# Mutating a nanobody against a mannose-6-phosphate isomerase domain protein

The target is a mannose-6-phosphate isomerase type II C-terminal domain-containing protein from metagenomes.

Target sequence: MKIVNKPWGYEKWLHEGKYVLKEIFIKKGFKTSLQYHKKKTETNYIIRGKAKLQWSIVGYEIKKKGDYFHVNPNEAHRVEALTDLLMIEASTPEVDDIVRLEDDYDRGNGRIDSEHEEDNK

Starting nanobody, numbered sequentially along the chain: QVQLQESGGGLVQAGGSLRLSCAASGSTSSIYQLGWYRQAPGKLRELVAAIYDNGTIRYADSVKGRFTISRDNAKNTVYLQMNSLKAEDTAVYYCNAILVIDGKLYAYWGQGTQVTVSS

Predicted starting complex, target first:
Amino acid sequence: MKIVNKPWGYEKWLHEGKYVLKEIFIKKGFKTSLQYHKKKTETNYIIRGKAKLQWSIVGYEIKKKGDYFHVNPNEAHRVEALTDLLMIEASTPEVDDIVRLEDDYDRGNGRIDSEHEEDNK
Amino acid sequence: QVQLQESGGGLVQAGGSLRLSCAASGSTSSIYQLGWYRQAPGKLRELVAAIYDNGTIRYADSVKGRFTISRDNAKNTVYLQMNSLKAEDTAVYYCNAILVIDGKLYAYWGQGTQVTVSS
Repeated sequence: MKIVNKPWGYEKWLHEGKYVLKEIFIKKGFKTSLQYHKKKTETNYIIRGKAKLQWSIVGYEIKKKGDYFHVNPNEAHRVEALTDLLMIEASTPEVDDIVRLEDDYDRGNGRIDSEHEEDNK
Repeated sequence: QVQLQESGGGLVQAGGSLRLSCAASGSTSSIYQLGWYRQAPGKLRELVAAIYDNGTIRYADSVKGRFTISRDNAKNTVYLQMNSLKAEDTAVYYCNAILVIDGKLYAYWGQGTQVTVSS
């Protein structure tokens, strides 16, 4: 069993073969990078906690215990832990196919900044 | 820089259909994602449907099976066919383009088009 520590928490690699199974823990208030995969597909199942799931720089979905989400190749996505978040990820076995995007954006036109301005409701 | 122009909104009865169009102009070669967002009064803007540069499509769960996004690359136009409309689909619909340049995201928005579904 391989454990990978991240700034936001950890991944436990429960299986790596024809498919990959991971346990992913994200500390409250942390988020993954905005990223996509060229070939990898994945499904994440929420074991406990609440997640803020982004498919774009604006808007989000709330995912909680018992919920899931599926990520196709090329779909940029980011997970933010609203509470301590534990999930299981099942995926295809592609490695080294991740593209991480910088989060510079503008809510109008042009460059994009963070979504934090829209969270004050 | 990308300019976006929506059209096709209006008033429609529940169960009816509308087709939205969004024409993109300007520097369109770097477009990573084209999509539709909507915002109802008192709510946050939410993704409705998106099409990625590799042809992958994502729909919000609330519209799956009723809405279809498509793109005409020759016209640089994205469409949203909305069938079986419900009152909860009432919102301003915004066209959005996301560009990726040197690993950075740039977003462009249209002005929005109102869709009102009456019962």

All structures and binding outcomes here are computed predictions, not measurements.

## Mutant 1

In the starting binder, Q33 of CDR1 only grazes the target's W55 and S56. What does Q to R at position 33 do?

Result: Predicted binding is improved, and this mutant becomes the incumbent, the best design so far. R33 hydrogen bonds to target S56, and binder Y37 gains a hydrogen bond to the backbone of target V58. The longer arginine probably reaches a partner that glutamine cannot engage well.

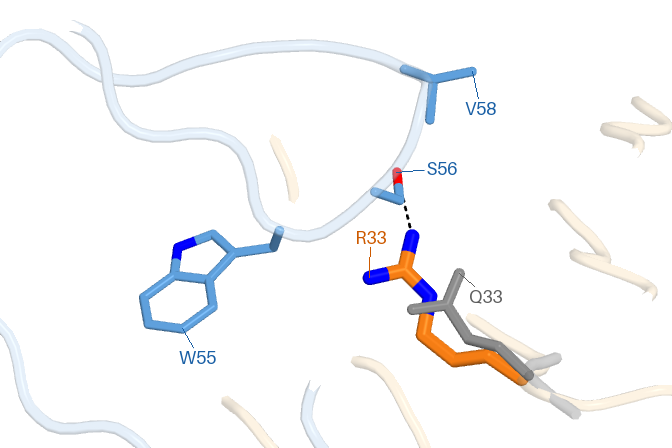
Q to R at position 33 near W55, S56 and V58, with the old side chain gray, the new one orange and target residues blue. Each close-up shows one of several predicted models, with close polar atoms joined by dashes; only those that persist from model to model count as bonds in the text.

## Mutant 2

Binder N54, in CDR2, rests against target N74 and hydrogen bonds to it. How does N to D at position 54 fare?

Result: The mutant is far less likely to bind, by the model, which finds no reliable pose. Aspartate keeps the shape but swaps a hydrogen bond donor for a negative charge, which may suit neither target N74 nor its acidic neighbor E75.

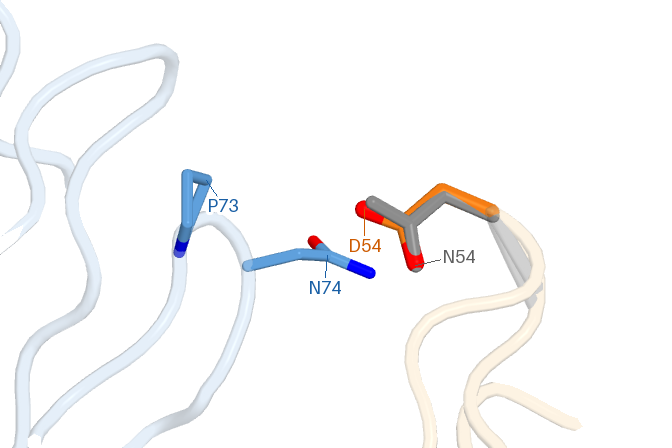
N to D at position 54, overlaid on the incumbent's pose beside target P73 and N74.

## Mutant 3

T56 in the binder's CDR2 lies against target N72 and E75. What follows from T to G at position 56?

Result: The model rates binding more likely, so G56 joins R33 in the incumbent. Glycine makes no consistent contact with the target, so contacts do not explain the gain. Extra room or backbone freedom may help the loop settle.

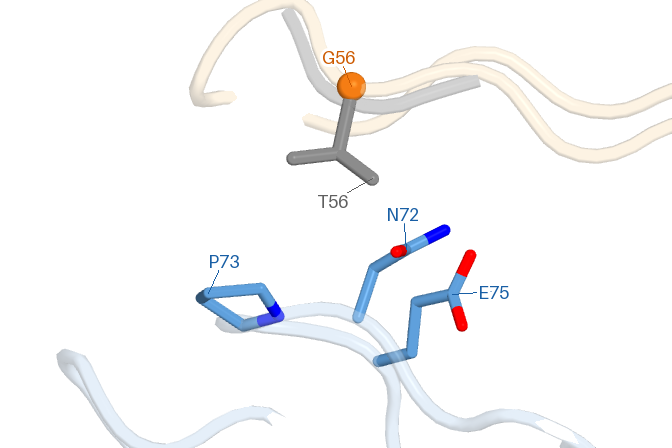
T to G at position 56, with target N72, P73 and E75.

## Mutant 4

With G56 in place, binder N54 still touches and hydrogen bonds to target N74. What does N to D at position 54 do in this setting?

Result: Predicted binding is again greatly reduced, and the model cannot place the binder with confidence. The nearby glycine offers no rescue, suggesting that the problem lies in aspartate's own chemistry.

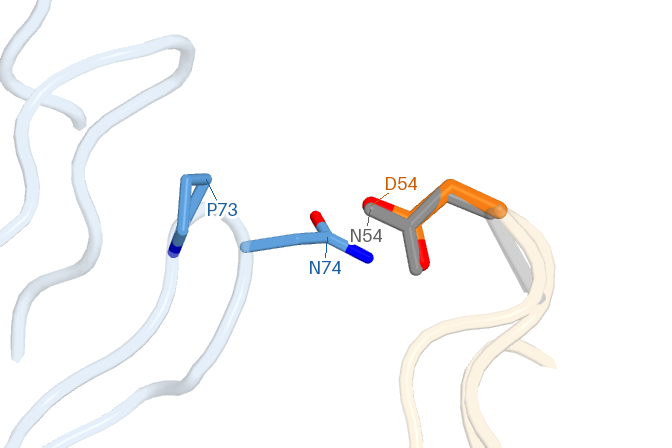
N to D at position 54, superimposed on the incumbent's pose near target P73 and N74.

## Mutant 5

The incumbent's R33 hydrogen bonds to target S56. What happens on restoring the original residue, R to Q at position 33?

Result: Predicted binding is reduced. The pose shifts, and Q33 only brushes target S56. Binder Y32 and V100 now meet target Y36 and L101, respectively, and binder G103 forms a backbone hydrogen bond with target E102. These gains apparently cannot replace arginine's bond, and R33 stays.

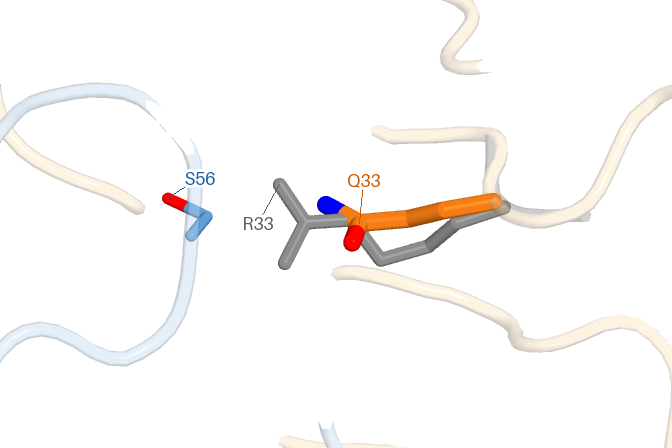
R to Q at position 33 beside target S56, with the old binder overlaid on the new pose.

## Mutant 6

In CDR3, binder A107 sits against target I57. How does the model respond to A to P at position 107?

Result: Predicted binding is essentially unchanged, so A107 is kept. Proline touches both I57 and V58 of the target, and binder R33 adds a hydrogen bond to the backbone of target W55. This nonpolar patch seems to accept either small side chain.

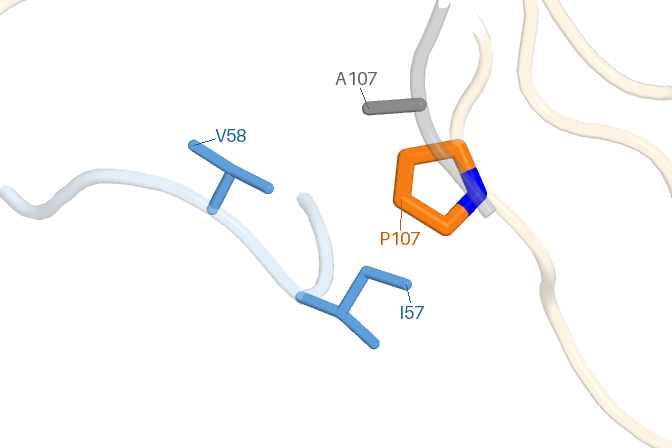
A to P at position 107, with target I57 and V58.

## Mutant 7

Binder R58, in CDR2, lies against target W55, hydrogen bonds to the backbone of target H70 and forms a salt bridge with target E75. What is the effect of R to K at position 58?

Result: Binding becomes far less likely, by the model, and no trustworthy pose emerges. Positive charge alone appears insufficient. Lysine lacks the flat guanidinium group that can lie on an aromatic ring while donating hydrogen bonds in several directions.

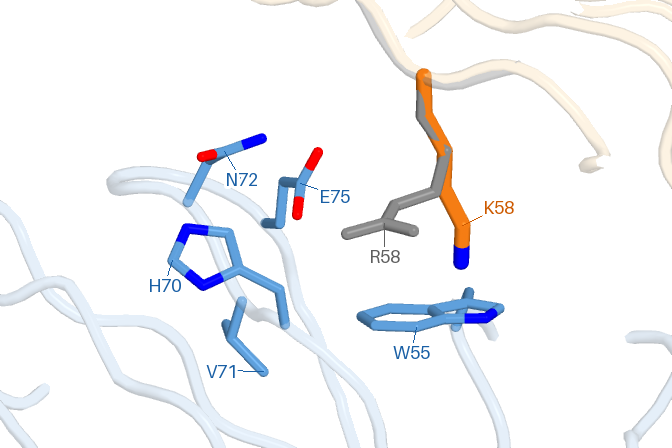
R to K at position 58, overlaid on the incumbent's pose near target W55, H70 and E75.

## Mutant 8

D53 of the binder's CDR2 hydrogen bonds to target N74. What comes of D to R at position 53?

Result: Predicted binding falls sharply, leaving the pose uncertain. Arginine is much longer, reverses the charge and has no side-chain oxygen to accept a hydrogen bond. Any of these could disrupt the fit at target N74.

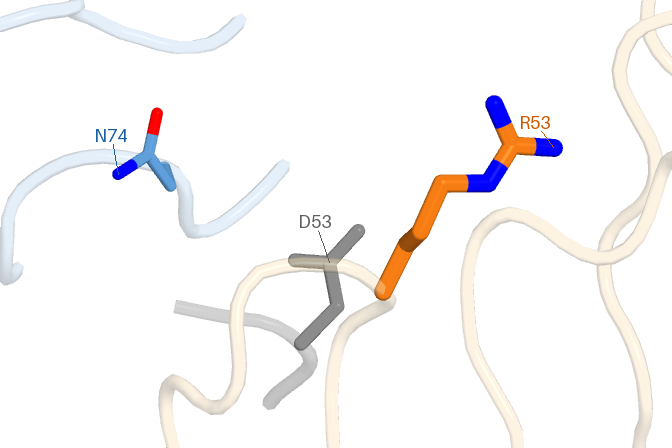
D to R at position 53, beside target N74.

## Mutant 9

Binder V100, in CDR3, makes only glancing contact with target L101. How does V to L at position 100 compare?

Result: This mutant is more likely to bind, by the model, and becomes the incumbent, carrying R33, G56 and L100. Leucine also just skims target L101, while binder L105 loses contact with target L34. The contacts leave the improvement unexplained.

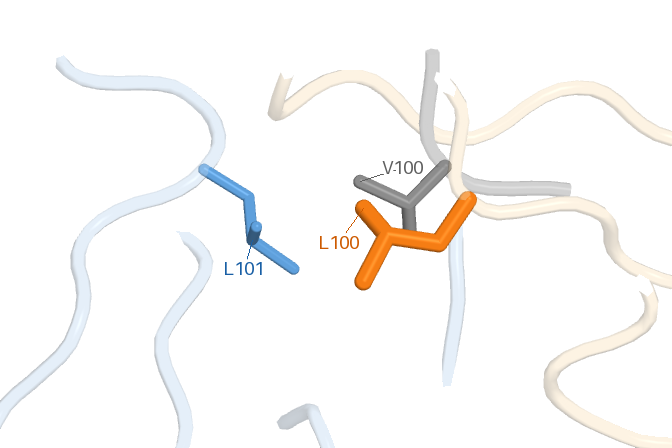
V to L at position 100, beside target L101.

## Mutant 10

The binder's L105, also in CDR3, nestles against target I57 and L101. What does L to A at position 105 do?

Result: The mutation reduces predicted binding. Alanine still touches target I57 but no longer reaches L101. Binder L100 now rests on that leucine, and binder G103 gains a backbone hydrogen bond with target E102. Even so, a side chain spanning both hydrophobic residues seems preferable, and L105 remains.

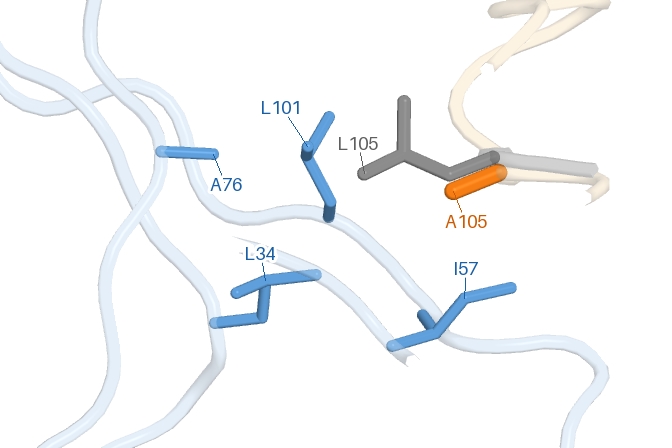
L to A at position 105, with target L34, I57, A76 and L101.

## Mutant 11

Binder R58 still engages target W55, the H70 backbone and E75. How does R to N at position 58 fare?

Result: The model finds binding much less likely and settles on no dependable pose. Asparagine can hydrogen bond, but it cannot form the salt bridge and is probably too short to span these partners.

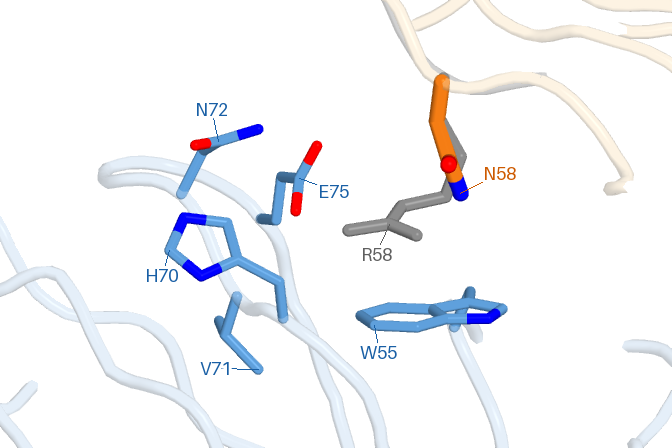
N replacing R at position 58, superimposed on the incumbent's pose near target W55, H70 and E75.

## Mutant 12

In CDR2, binder Y52 leans on target E75. What follows from Y to F at position 52, which removes the hydroxyl?

Result: Predicted binding is reduced, so tyrosine stays. Phenylalanine keeps the contact with target E75, and the contacts give no clear reason for the loss. A more polar ring may simply suit this charged neighbor better.

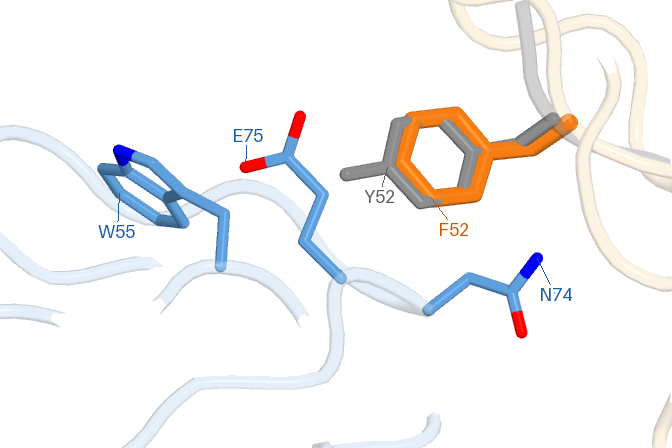
Y to F at position 52, with target W55, N74 and E75.

## Mutant 13

Glutamine is neutral and longer than asparagine. Where binder R58 meets target W55, H70 and E75, what does R to Q at position 58 do?

Result: Predicted binding drops steeply, with no credible pose. Lysine, asparagine and glutamine all fare similarly, suggesting that this site needs arginine's reach, charge and flat shape together.

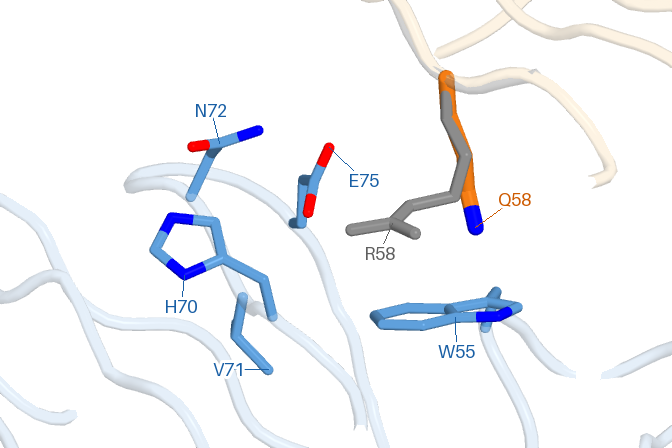
R to Q at position 58, overlaid on the incumbent's pose near target W55, H70 and E75.

## Mutant 14

Binder D53 retains its hydrogen bond to target N74. What is the effect of D to N at position 53?

Result: The mutant is about as likely to bind, by the model, and D53 is retained. Asparagine preserves the bond, while binder G103 gains a backbone hydrogen bond with target E102 and binder K104 touches that same residue. Given arginine's result here, a short hydrogen-bonding side chain seems to matter more than negative charge.

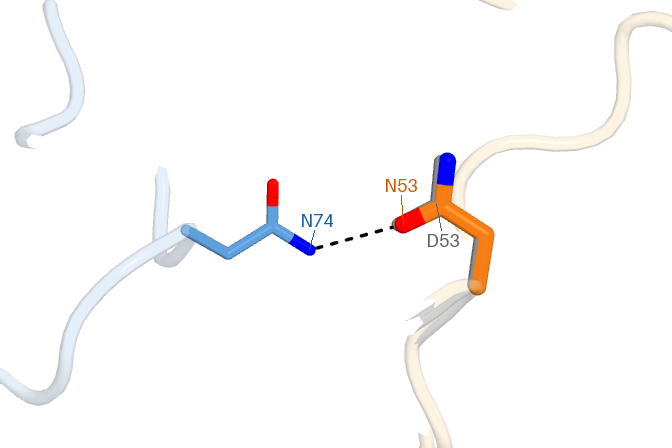
D to N at position 53 beside target N74, with the old binder overlaid on the new pose.

## Mutant 15

Y32, in the binder's CDR1, hydrogen bonds to the backbone of target N74 and A76 and rests on A76. What happens with Y to F at position 32?

Result: Predicted binding is greatly reduced. F32 touches target Y36 and N74 but loses both hydrogen bonds, and binder N54 loses its bond to target N74. Binder Y52 and I98 gain contacts with target N74 and I57, respectively, without making up the loss. The hydroxyl probably anchors the polar network on this target loop.

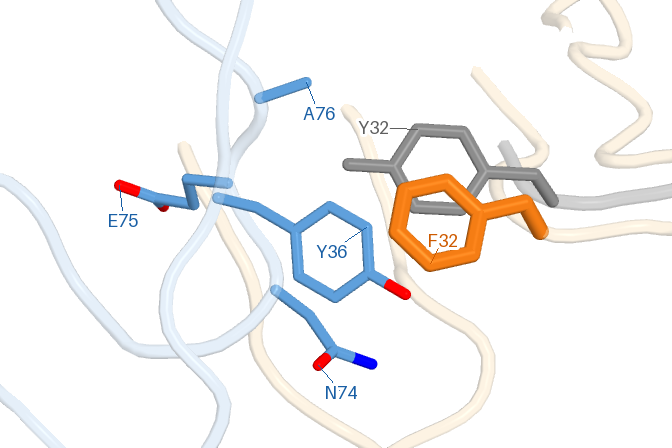
Y to F at position 32, with target Y36, N74, E75 and A76.

## Mutant 16

Binder Y106, in CDR3, has only marginal contact with target I57. What happens with Y to F at position 106?

Result: Predicted binding holds about level, and the incumbent stands. F106 is equally peripheral, although binder L47 gains contact with target W55. This hydroxyl appears dispensable, probably because it has no bonding partner on the target.

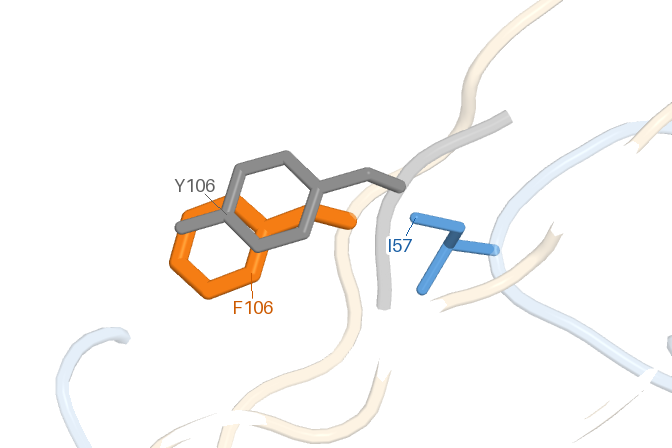
Y to F at position 106, beside target I57.

## Mutant 17

G103 in the binder's CDR3 scarcely reaches target L101. How does G to Y at position 103 compare?

Result: The model sees little difference in binding, so glycine is kept. Y103 lies against target V99 and L101 and forms a backbone hydrogen bond with target E102. There seems to be room for a ring, but the added contacts bring no clear predicted gain.

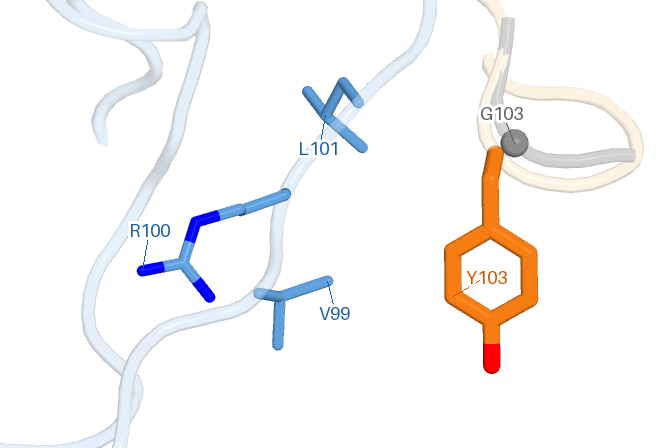
G to Y at position 103 near target V99, R100 and L101, with the old binder overlaid on the new pose.

## Mutant 18

Binder L105 contacts both I57 and L101 of the target. What comes of L to D at position 105?

Result: Binding is far less likely, by the model, and the pose becomes unreliable. This is a larger loss than with alanine, probably because aspartate both gives up hydrophobic contact and puts a charge against nonpolar side chains.

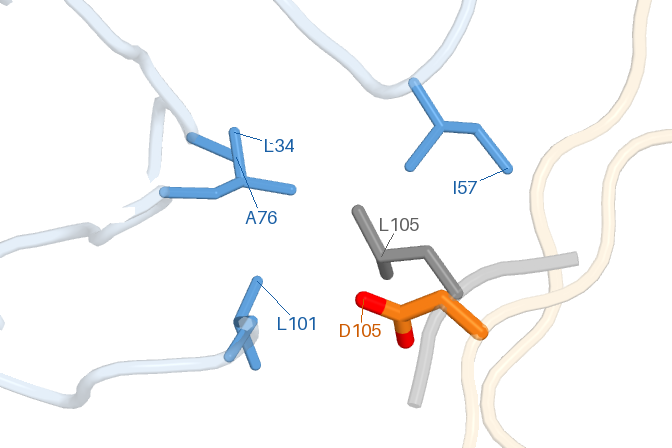
L to D at position 105, overlaid on the incumbent's pose among target L34, I57, A76 and L101.

## The best design and what the target wants

Mutant 9 is the best overall, combining Q to R at position 33, T to G at position 56 and V to L at position 100. Its predicted binding is greatly improved over the start, and the model is confident in its interface.

Final sequence: QVQLQESGGGLVQAGGSLRLSCAASGSTSSIYRLGWYRQAPGKLRELVAAIYDNGGIRYADSVKGRFTISRDNAKNTVYLQMNSLKAEDTAVYYCNAILLIDGKLYAYWGQGTQVTVSS

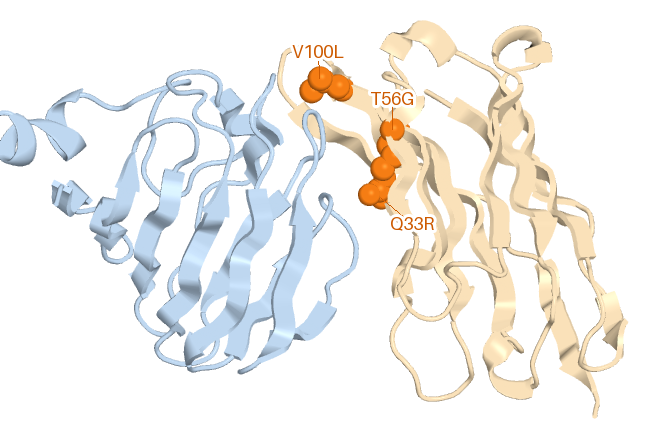
The final complex, with the target pale blue, the binder pale orange and side chains that differ from the start as orange spheres.

The predictions favor precise polar contacts around the target's N74 to A76 loop. The binder does best with tyrosine at 32 to bond to that backbone, asparagine at 54, a short aspartate or asparagine at 53, and tyrosine at 52. Arginine at binder position 58 links target W55, H70 and E75, while arginine at 33 reaches target S56.

Against target I57 and L101, the predictions favor hydrophobic leucine at binder position 105, with alanine or proline at 107 beside I57. Framework residues Y37 and W109 contact target V58, and framework L44 contacts target Y60, though none was mutated. Binder G56 and L100 help for reasons the contacts do not reveal, and positions 103 and 106 tolerate the changes tried.

The mutations to avoid, by the model, are replacing binder R58, placing aspartate at 54 or 105, placing arginine at 53 and removing the hydroxyl of Y32. Glutamine at 33, phenylalanine at 52 and alanine at 105 carry smaller but clear predicted costs.